Nanobody variants against a SinR family protein

Target, a SinR family protein: MTVYSISYDLHDPGQDYEELHEEIKDFGAWWHHLESTWLVDTSSTASKIVDELSPHLDSNDELLVTRLSGSWASWGINDSGNDWLHEHL

Starting nanobody, numbered sequentially along its chain: EVQLVESGGGVVQPGGSLRLSCAASGFSISDYGMYWYRQAAGIERELIASIGFRGRTNYVDSVKGRFTISRDNSENTMYLQMNSLRAEDTGLYYCAALDARLWYSDPPDYWGQGTLVTVSS

Structure prediction before any mutation:
């Protein structure tokens, strides 16, 4: 299993992005302590994540999926958020 | 109030099988992602299998093809079927749950107490 960072810019304020968030959560154990960045621990791949999330995006939206190598540091993240990072990265 | 209770651990020979259960109380698992972690002695706990609230499954390579995660929302229970067990599968097995209904906040981490699996000849 691999941890991916999923980052996006969503530009359509009238768009219902609830399905986007539910699909992210279904990929695996998730972390969401930043407004536009999720982490997921999954056996999927970056390209498969993009393929399954992109139907929930508009043409003006941006999405980036990056595999994490495990080195991390944080500022301002609460205890449960940092505990997840210690366990999964 | 919220509780996850693992059962089904024990001592088995290499090549044997065990079925672990994770029974939830105080909440419905239908809205939760469910996870199995394993902790061997002297090693950090590792996520080995997960099942999403929509049914997507994930496995680490070392268990893929041997372990099967499943859920029965009507019995409020998650399972881990472990086949072809090896000595390296020995450890304390924990279940965990993350609430998929939470939109922009931290889902609470709910953990069981663990059930011990020992694979020895």
């Amino acid at each position: 299993m691999t941890v991916y960072s999923i980052s996006y810019d969503l530009h359509d304020p009238g768009q219902d992005y609830e399905e986007l968030h539910e699909e992210i959560k279904d990929f695996g154990a998730w972390w969401h302590h930043l407004e536009s960045t999720w982490l997921v621990d999954t056996s999927s791949t970056a390209s498969k994540i993009v393929d399954e999330l992109s139907p929930h995006l508009d043409s003006n939206d941006e999405l980036l999926v990056t595999r994490l190598s495990g080195s991390w540091a944080s500022w301002g993240i609460n205890d449960s958020g940092n505990d997840w990072l210690h366990e999964h990265l | 109030e919220v509780q996850l209770v693992e059962s089904g651990g024990g001592v088995v020979q290499p090549g044997g099988s065990l079925r672990l259960s994770c029974a939830a109380s105080g909440f419905s698992i239908s809205d939760y992602g469910m996870y199995w972690y394993r902790q061997a002695a002297g090693i950090e706990r590792e996520l080995i299998a997960s099942i999403g609230f929509r049914g997507r499954t994930n496995y680490v390579d070392s268990v893929k093809g041997r372990f099967t995660i499943s859920r029965d929302n009507s019995e409020n229970t998650m399972y881990l079927q472990m086949n072809s067990l090896r000595a390296e599968d020995t450890g304390l097995y924990y279940c965990a749950a993350l609430d998929a209904r939470l939109w922009y906040s931290d889902p609470p981490d709910y953990w069981g107490q663990g059930t011990l699996v020992t694979v020895s000849s």

All structures and binding effects described here are computed, not measured.

1. P107->G changes a CDR3 proline that rests against target W30. Predicted binding is stronger than for the starting nanobody, and this becomes the working design. Glycine only grazes target W30 and W84, but binder W103 and S105 gain backbone hydrogen bonds to target H32, and W103 meets target W38. Binder Y37 loses contact with target E87. A more flexible loop probably settles better against the target strand.

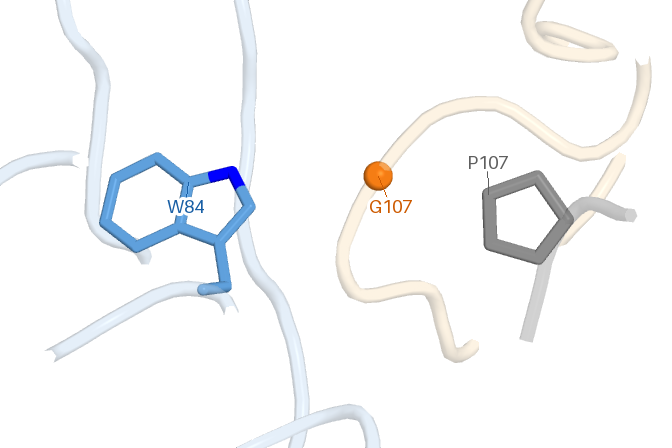
P107->G near target W84, with the old binder overlaid on the new pose (old side chain gray, new orange, target blue). In every panel, a dashed line is a polar contact in that particular model; the discussion ignores those that don't recur across predictions.

2. A100->M lengthens a CDR3 residue whose backbone hydrogen-bonds to target K25. This binder should bind about as avidly as the working design, which stays unchanged. Methionine keeps the bond and lies against target K25 and W30, apparently to little benefit.

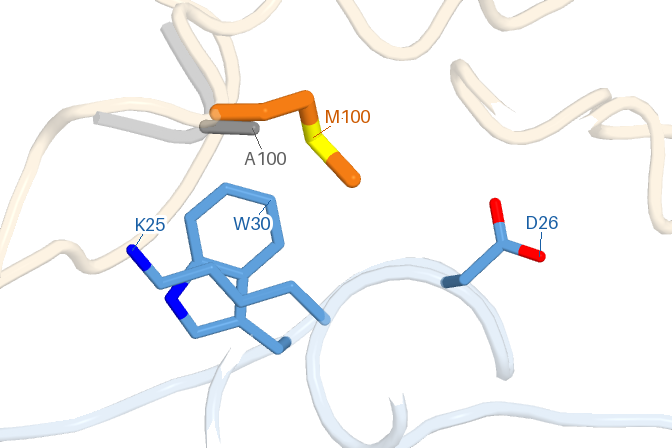
A100->M beside target K25, D26 and W30.

3. S50->I + G55->I enlarges two CDR2 residues, the first skimming target M1 and G28, the second target D26. The design is predicted to perform like the working design and is not kept. Binder I50 packs against target M1, G28 and A29, while binder I55 and R56 gain backbone hydrogen bonds to target D26. Framework losses may offset this: R45 gives up its salt bridge to target E87, and L47 leaves target M1 and H88.

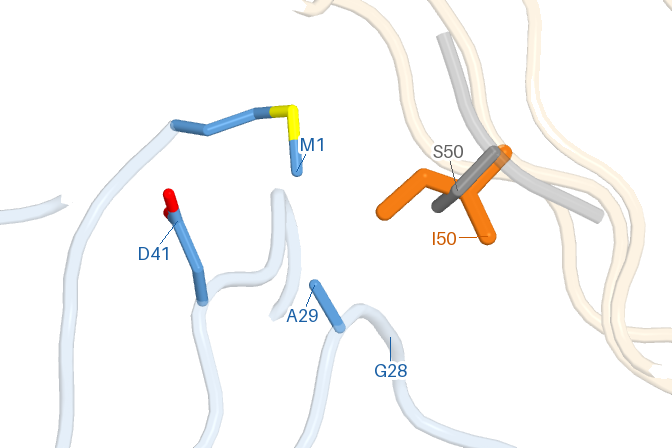
S50->I beside target M1, G28, A29 and D41.

4. R56->T + N58->W alters CDR2. Binder R56 forms salt bridges with target E23 and E52, while binder N58 hydrogen-bonds to target T42, S43 and the F27 backbone. Predicted binding is far weaker than for the working design, and no reliable pose emerges. Losing either set of polar contacts could be responsible.

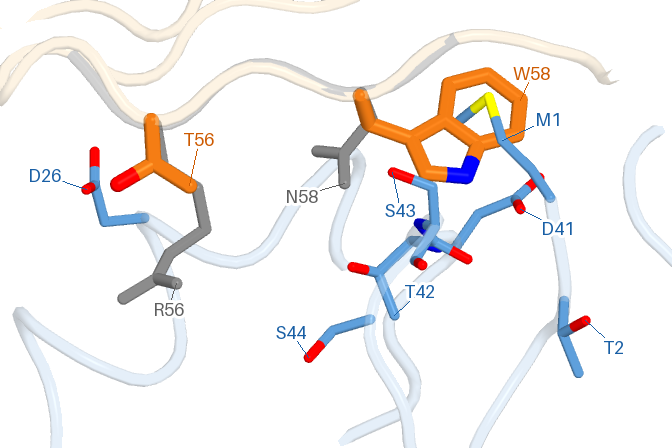
R56->T + N58->W overlaid on the earlier pose, near target M1, D26, T42 and S43.

5. N58->F replaces only that asparagine, which also lies against target M1. This binder should bind far less avidly than the working design. It cannot be placed with confidence, plausibly because a phenyl ring offers neither the hydrogen-bond donor nor the acceptor of the amide.

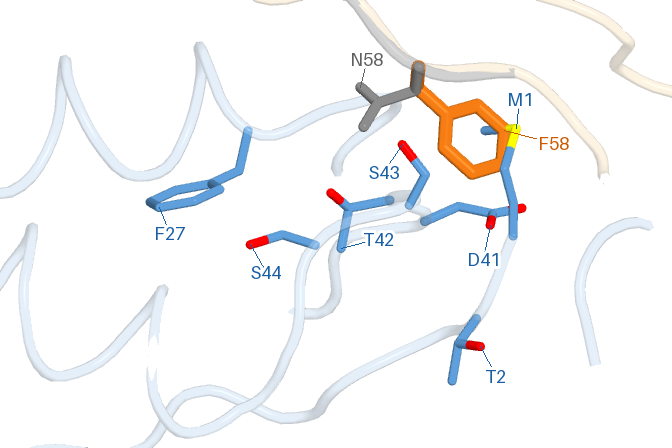
N58->F overlaid on the earlier pose, near target M1, F27, T42 and S43.

6. Y35->M + R54->D changes a CDR1 tyrosine touching target A29 and a CDR2 arginine paired with target E19, E22 and E23. The design is expected to fall far short of the working design, and its pose is uncertain. Aspartate would likely be repelled by these glutamates, though the tyrosine's loss may also contribute.

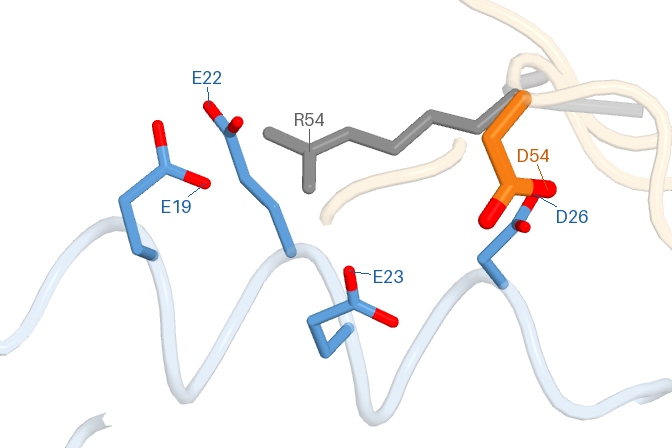
R54->D overlaid on the earlier pose, near target E19, E22, E23 and D26.

7. Y35->K + L102->Q replaces the tyrosine over target A29 and a CDR3 leucine whose backbone bonds to target K25. Computed binding is far weaker than for the working design. No dependable pose is available to explain why. A charge at a packing position may be costly, but neither mutation is tested alone.

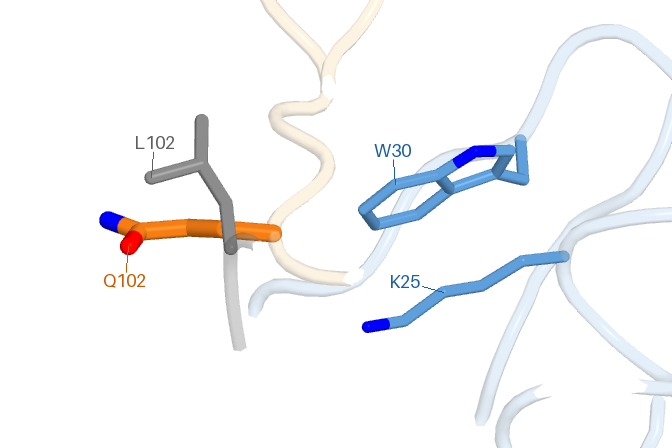
L102->Q overlaid on the earlier pose, near target K25 and W30.

8. R54->Y exchanges the CDR2 arginine facing target E19, E22, E23 and D26 for a neutral aromatic residue. This binder should bind much less avidly than the working design. Its placement is unresolved, but the result suggests that this acidic helix needs a positive partner, for which bulk is no substitute.

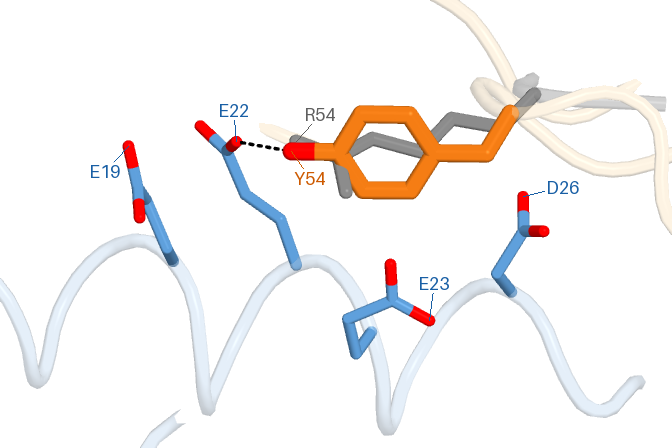
R54->Y with target E19, E22, E23 and D26.

9. G52->N adds a side chain to a CDR2 glycine that just brushes target D26. The design is predicted to underperform the working design by a wide margin, with no trustworthy pose. So slight a contact does not explain this; the loop may need glycine's small size or backbone freedom.

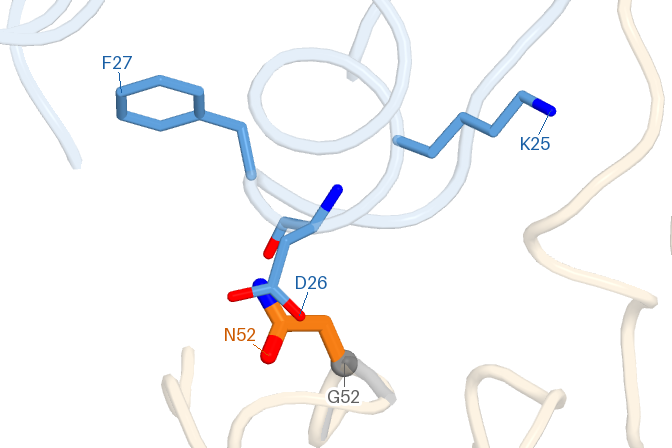
G52->N overlaid on the earlier pose, near target K25, D26 and F27.

10. N58->V puts a compact hydrophobic residue in place of the CDR2 amide bonded to target F27, T42 and S43. Predicted binding is far weaker than for the working design, and no clear pose results. Since valine fares like the large aromatics, missing hydrogen bonds are a likelier cause than size alone.

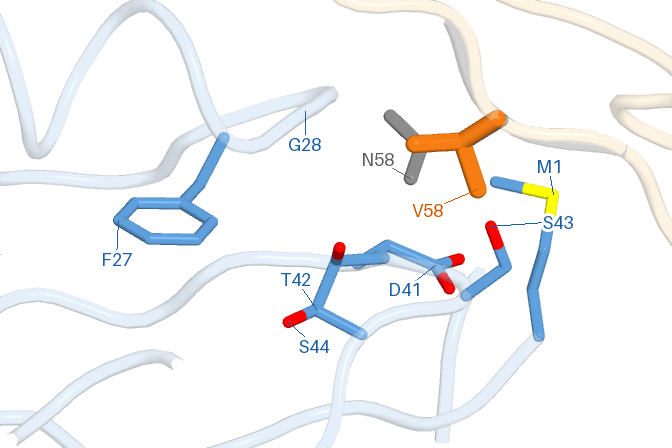
N58->V overlaid on the earlier pose, near target F27, T42 and S43.

11. R56->Q + Y59->S changes the CDR2 arginine paired with target E23 and E52, and a tyrosine marginally touching target M1 and S43. This binder should bind far less avidly than the working design and has no convincing pose. Lost salt bridges are a plausible cause, although the two mutations cannot be separated.

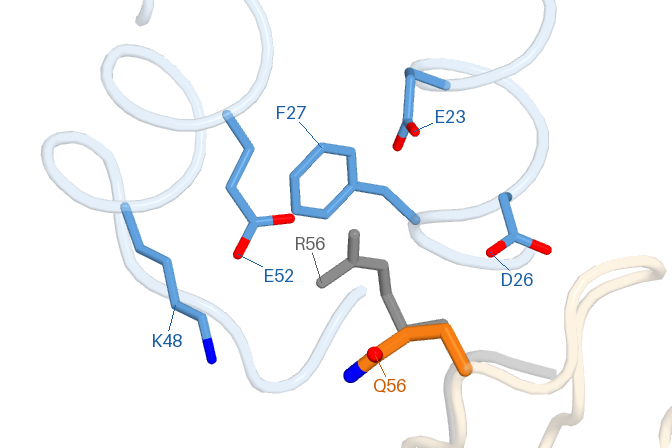
R56->Q overlaid on the earlier pose, near target E23, D26, K48 and E52.

12. F53->H + W103->L replaces a CDR2 ring lying on target E22 and D26, and a CDR3 ring lying on target H21, H32 and W38. The design is predicted to outperform the working design, and both mutations carry forward. Histidine hydrogen-bonds to target E22 and touches target K25, while leucine keeps the tryptophan's contacts. Binder Y37 regains target E87, and binder R54 loses its salt bridge to target E22. A polar ring may suit the acidic helix, but either mutation could supply the gain.

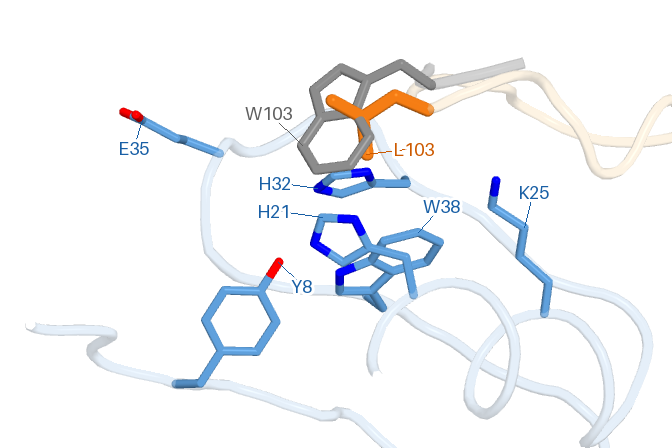
W103->L among target H21, H32, E35 and W38.

13. R56->E reverses the charge of the CDR2 arginine, now paired with target E23, D26 and E52. Modelled binding is far weaker than for the working design, with no reliable pose. Repulsion probably replaces attraction, consistent with both earlier designs that remove this positive charge.

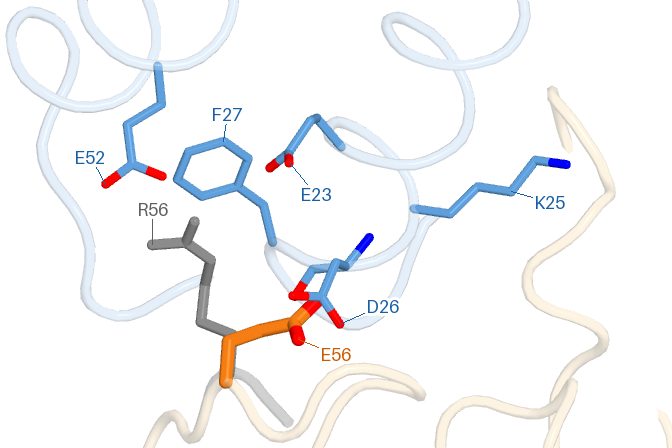
R56->E overlaid on the earlier pose, near target E23, D26 and E52.

14. Y104->W enlarges a CDR3 ring resting on target H32 and H33. This binder should bind about as avidly as the working design, so tyrosine stays. Tryptophan also reaches target L34 and E35, but covering more surface here seems to add little.

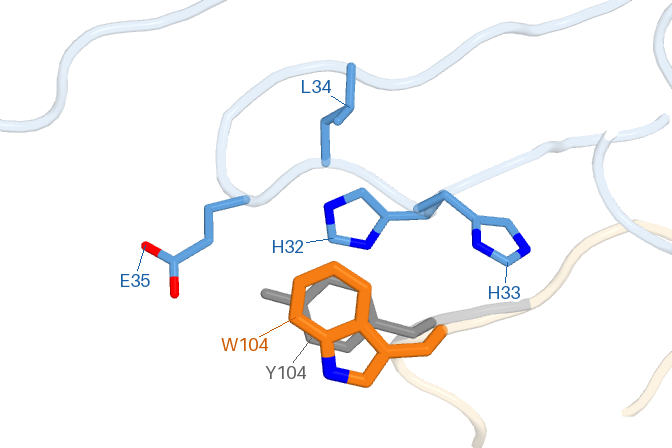
Y104->W along target H32, H33, L34 and E35.

15. D106->E extends a CDR3 acid that hydrogen-bonds to target H33, S80 and the G81 backbone. The design is expected to outperform the working design and replaces it. Glutamate keeps the first two bonds, loses the third and adds packing against target W31. The extra methylene probably supplies that contact while leaving the carboxylate near its partners.

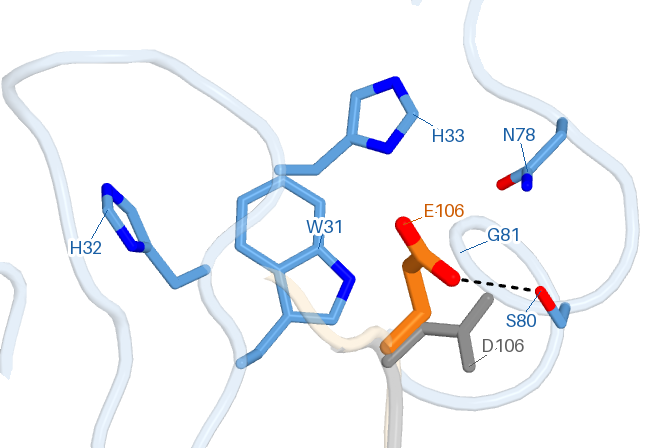
D106->E near target W31, H33, S80 and G81.

16. S105->T adds a methyl group to a CDR3 serine that touches target W30 and pairs backbone to backbone with target H32. Predicted binding is far weaker than for the working design. Threonine retains both contacts, but binder E106 loses its hydrogen bond to target H33. Branching may strain the loop, though the contacts hardly explain so large a drop.

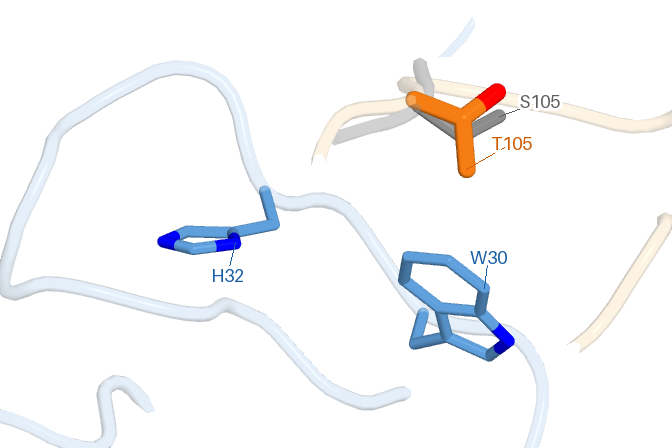
S105->T beside target W30 and H32.

17. L98->Q places an amide where a CDR3 leucine leans on target W30. This binder should bind more avidly than the working design, and the mutation is kept. Glutamine preserves the packing and hydrogen-bonds to both the backbone and side chain of target W30, likely satisfying polar groups that leucine cannot.

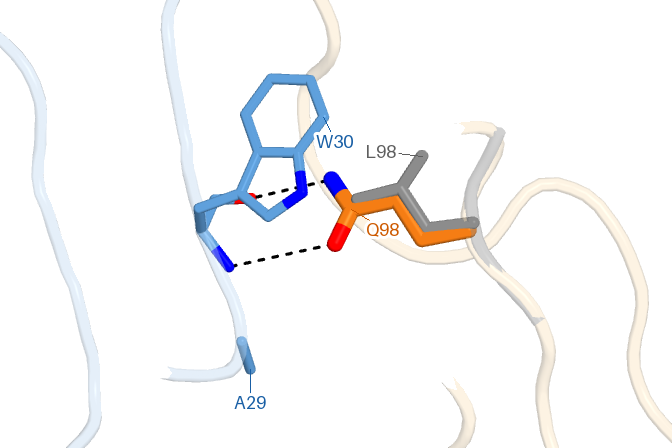
L98->Q beside target A29 and W30.

18. Q98->L + L102->R changes the CDR3 glutamine bonded to target W30 and the leucine whose backbone bonds to target K25. The design is predicted to greatly underperform the working design. Arginine keeps the backbone bond, while binder L98 only packs against target W30. Losing the glutamine's bonds probably contributes; the arginine's share is unknown.

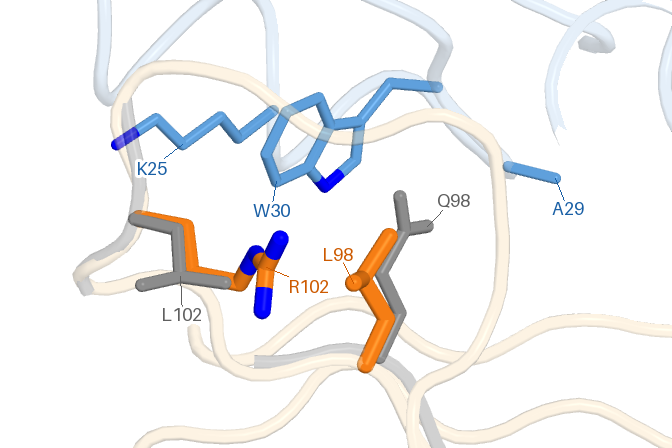
Q98->L + L102->R near target K25, A29 and W30.

19. Q98->L + S105->P replaces the same glutamine at target W30 and the CDR3 serine paired with the target H32 backbone. Computed binding is far weaker than for the working design. The hydrogen bonds to target W30 disappear, and proline, which has no backbone NH, bonds to target H33 instead of H32. Binder Y104 loses target H33 and E35, and binder Y37 loses target H88. A shifted loop may compound the loss of glutamine.

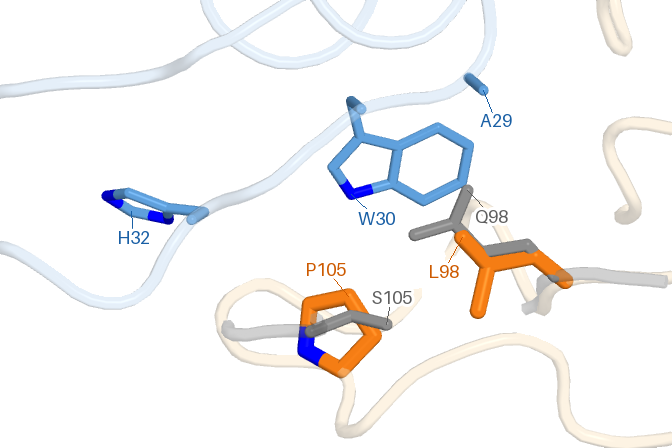
Q98->L + S105->P near target A29, W30 and H32.

The best overall is design 17, carrying F53->H + L98->Q + W103->L + D106->E + P107->G. Its interface is confidently modelled, and its predicted binding is far stronger than that of the starting nanobody.

Final sequence: EVQLVESGGGVVQPGGSLRLSCAASGFSISDYGMYWYRQAAGIERELIASIGHRGRTNYVDSVKGRFTISRDNSENTMYLQMNSLRAEDTGLYYCAAQDARLLYSEGPDYWGQGTLVTVSS

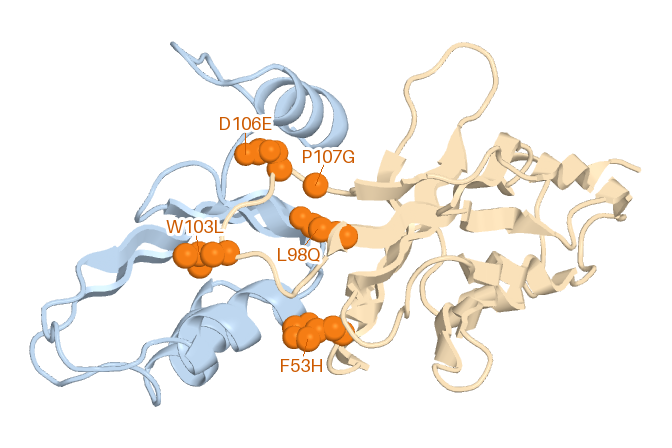
The final complex, with the target pale blue, the binder pale orange and side chains that differ from the start as orange spheres.

Against this target, the predictions favor a positive, polar CDR2. Binder R54 and R56 face the acidic patch formed by target E19, E23, D26 and E52, while the amide of binder N58 bonds to target F27, T42 and S43. In CDR3, they favor glutamine at 98 against target W30, serine at 105 along the target H32 backbone, glutamate at 106 reaching target H33 and S80, and a flexible glycine at 107. Polar H53 and hydrophobic L103 in the binder are supported only as a pair.

The predictions argue against removing either CDR2 positive charge, making binder position 58 hydrophobic, replacing G52 with asparagine or branching the side chain at 105. Extra packing at binder positions 100 and 104 brings no clear predicted gain.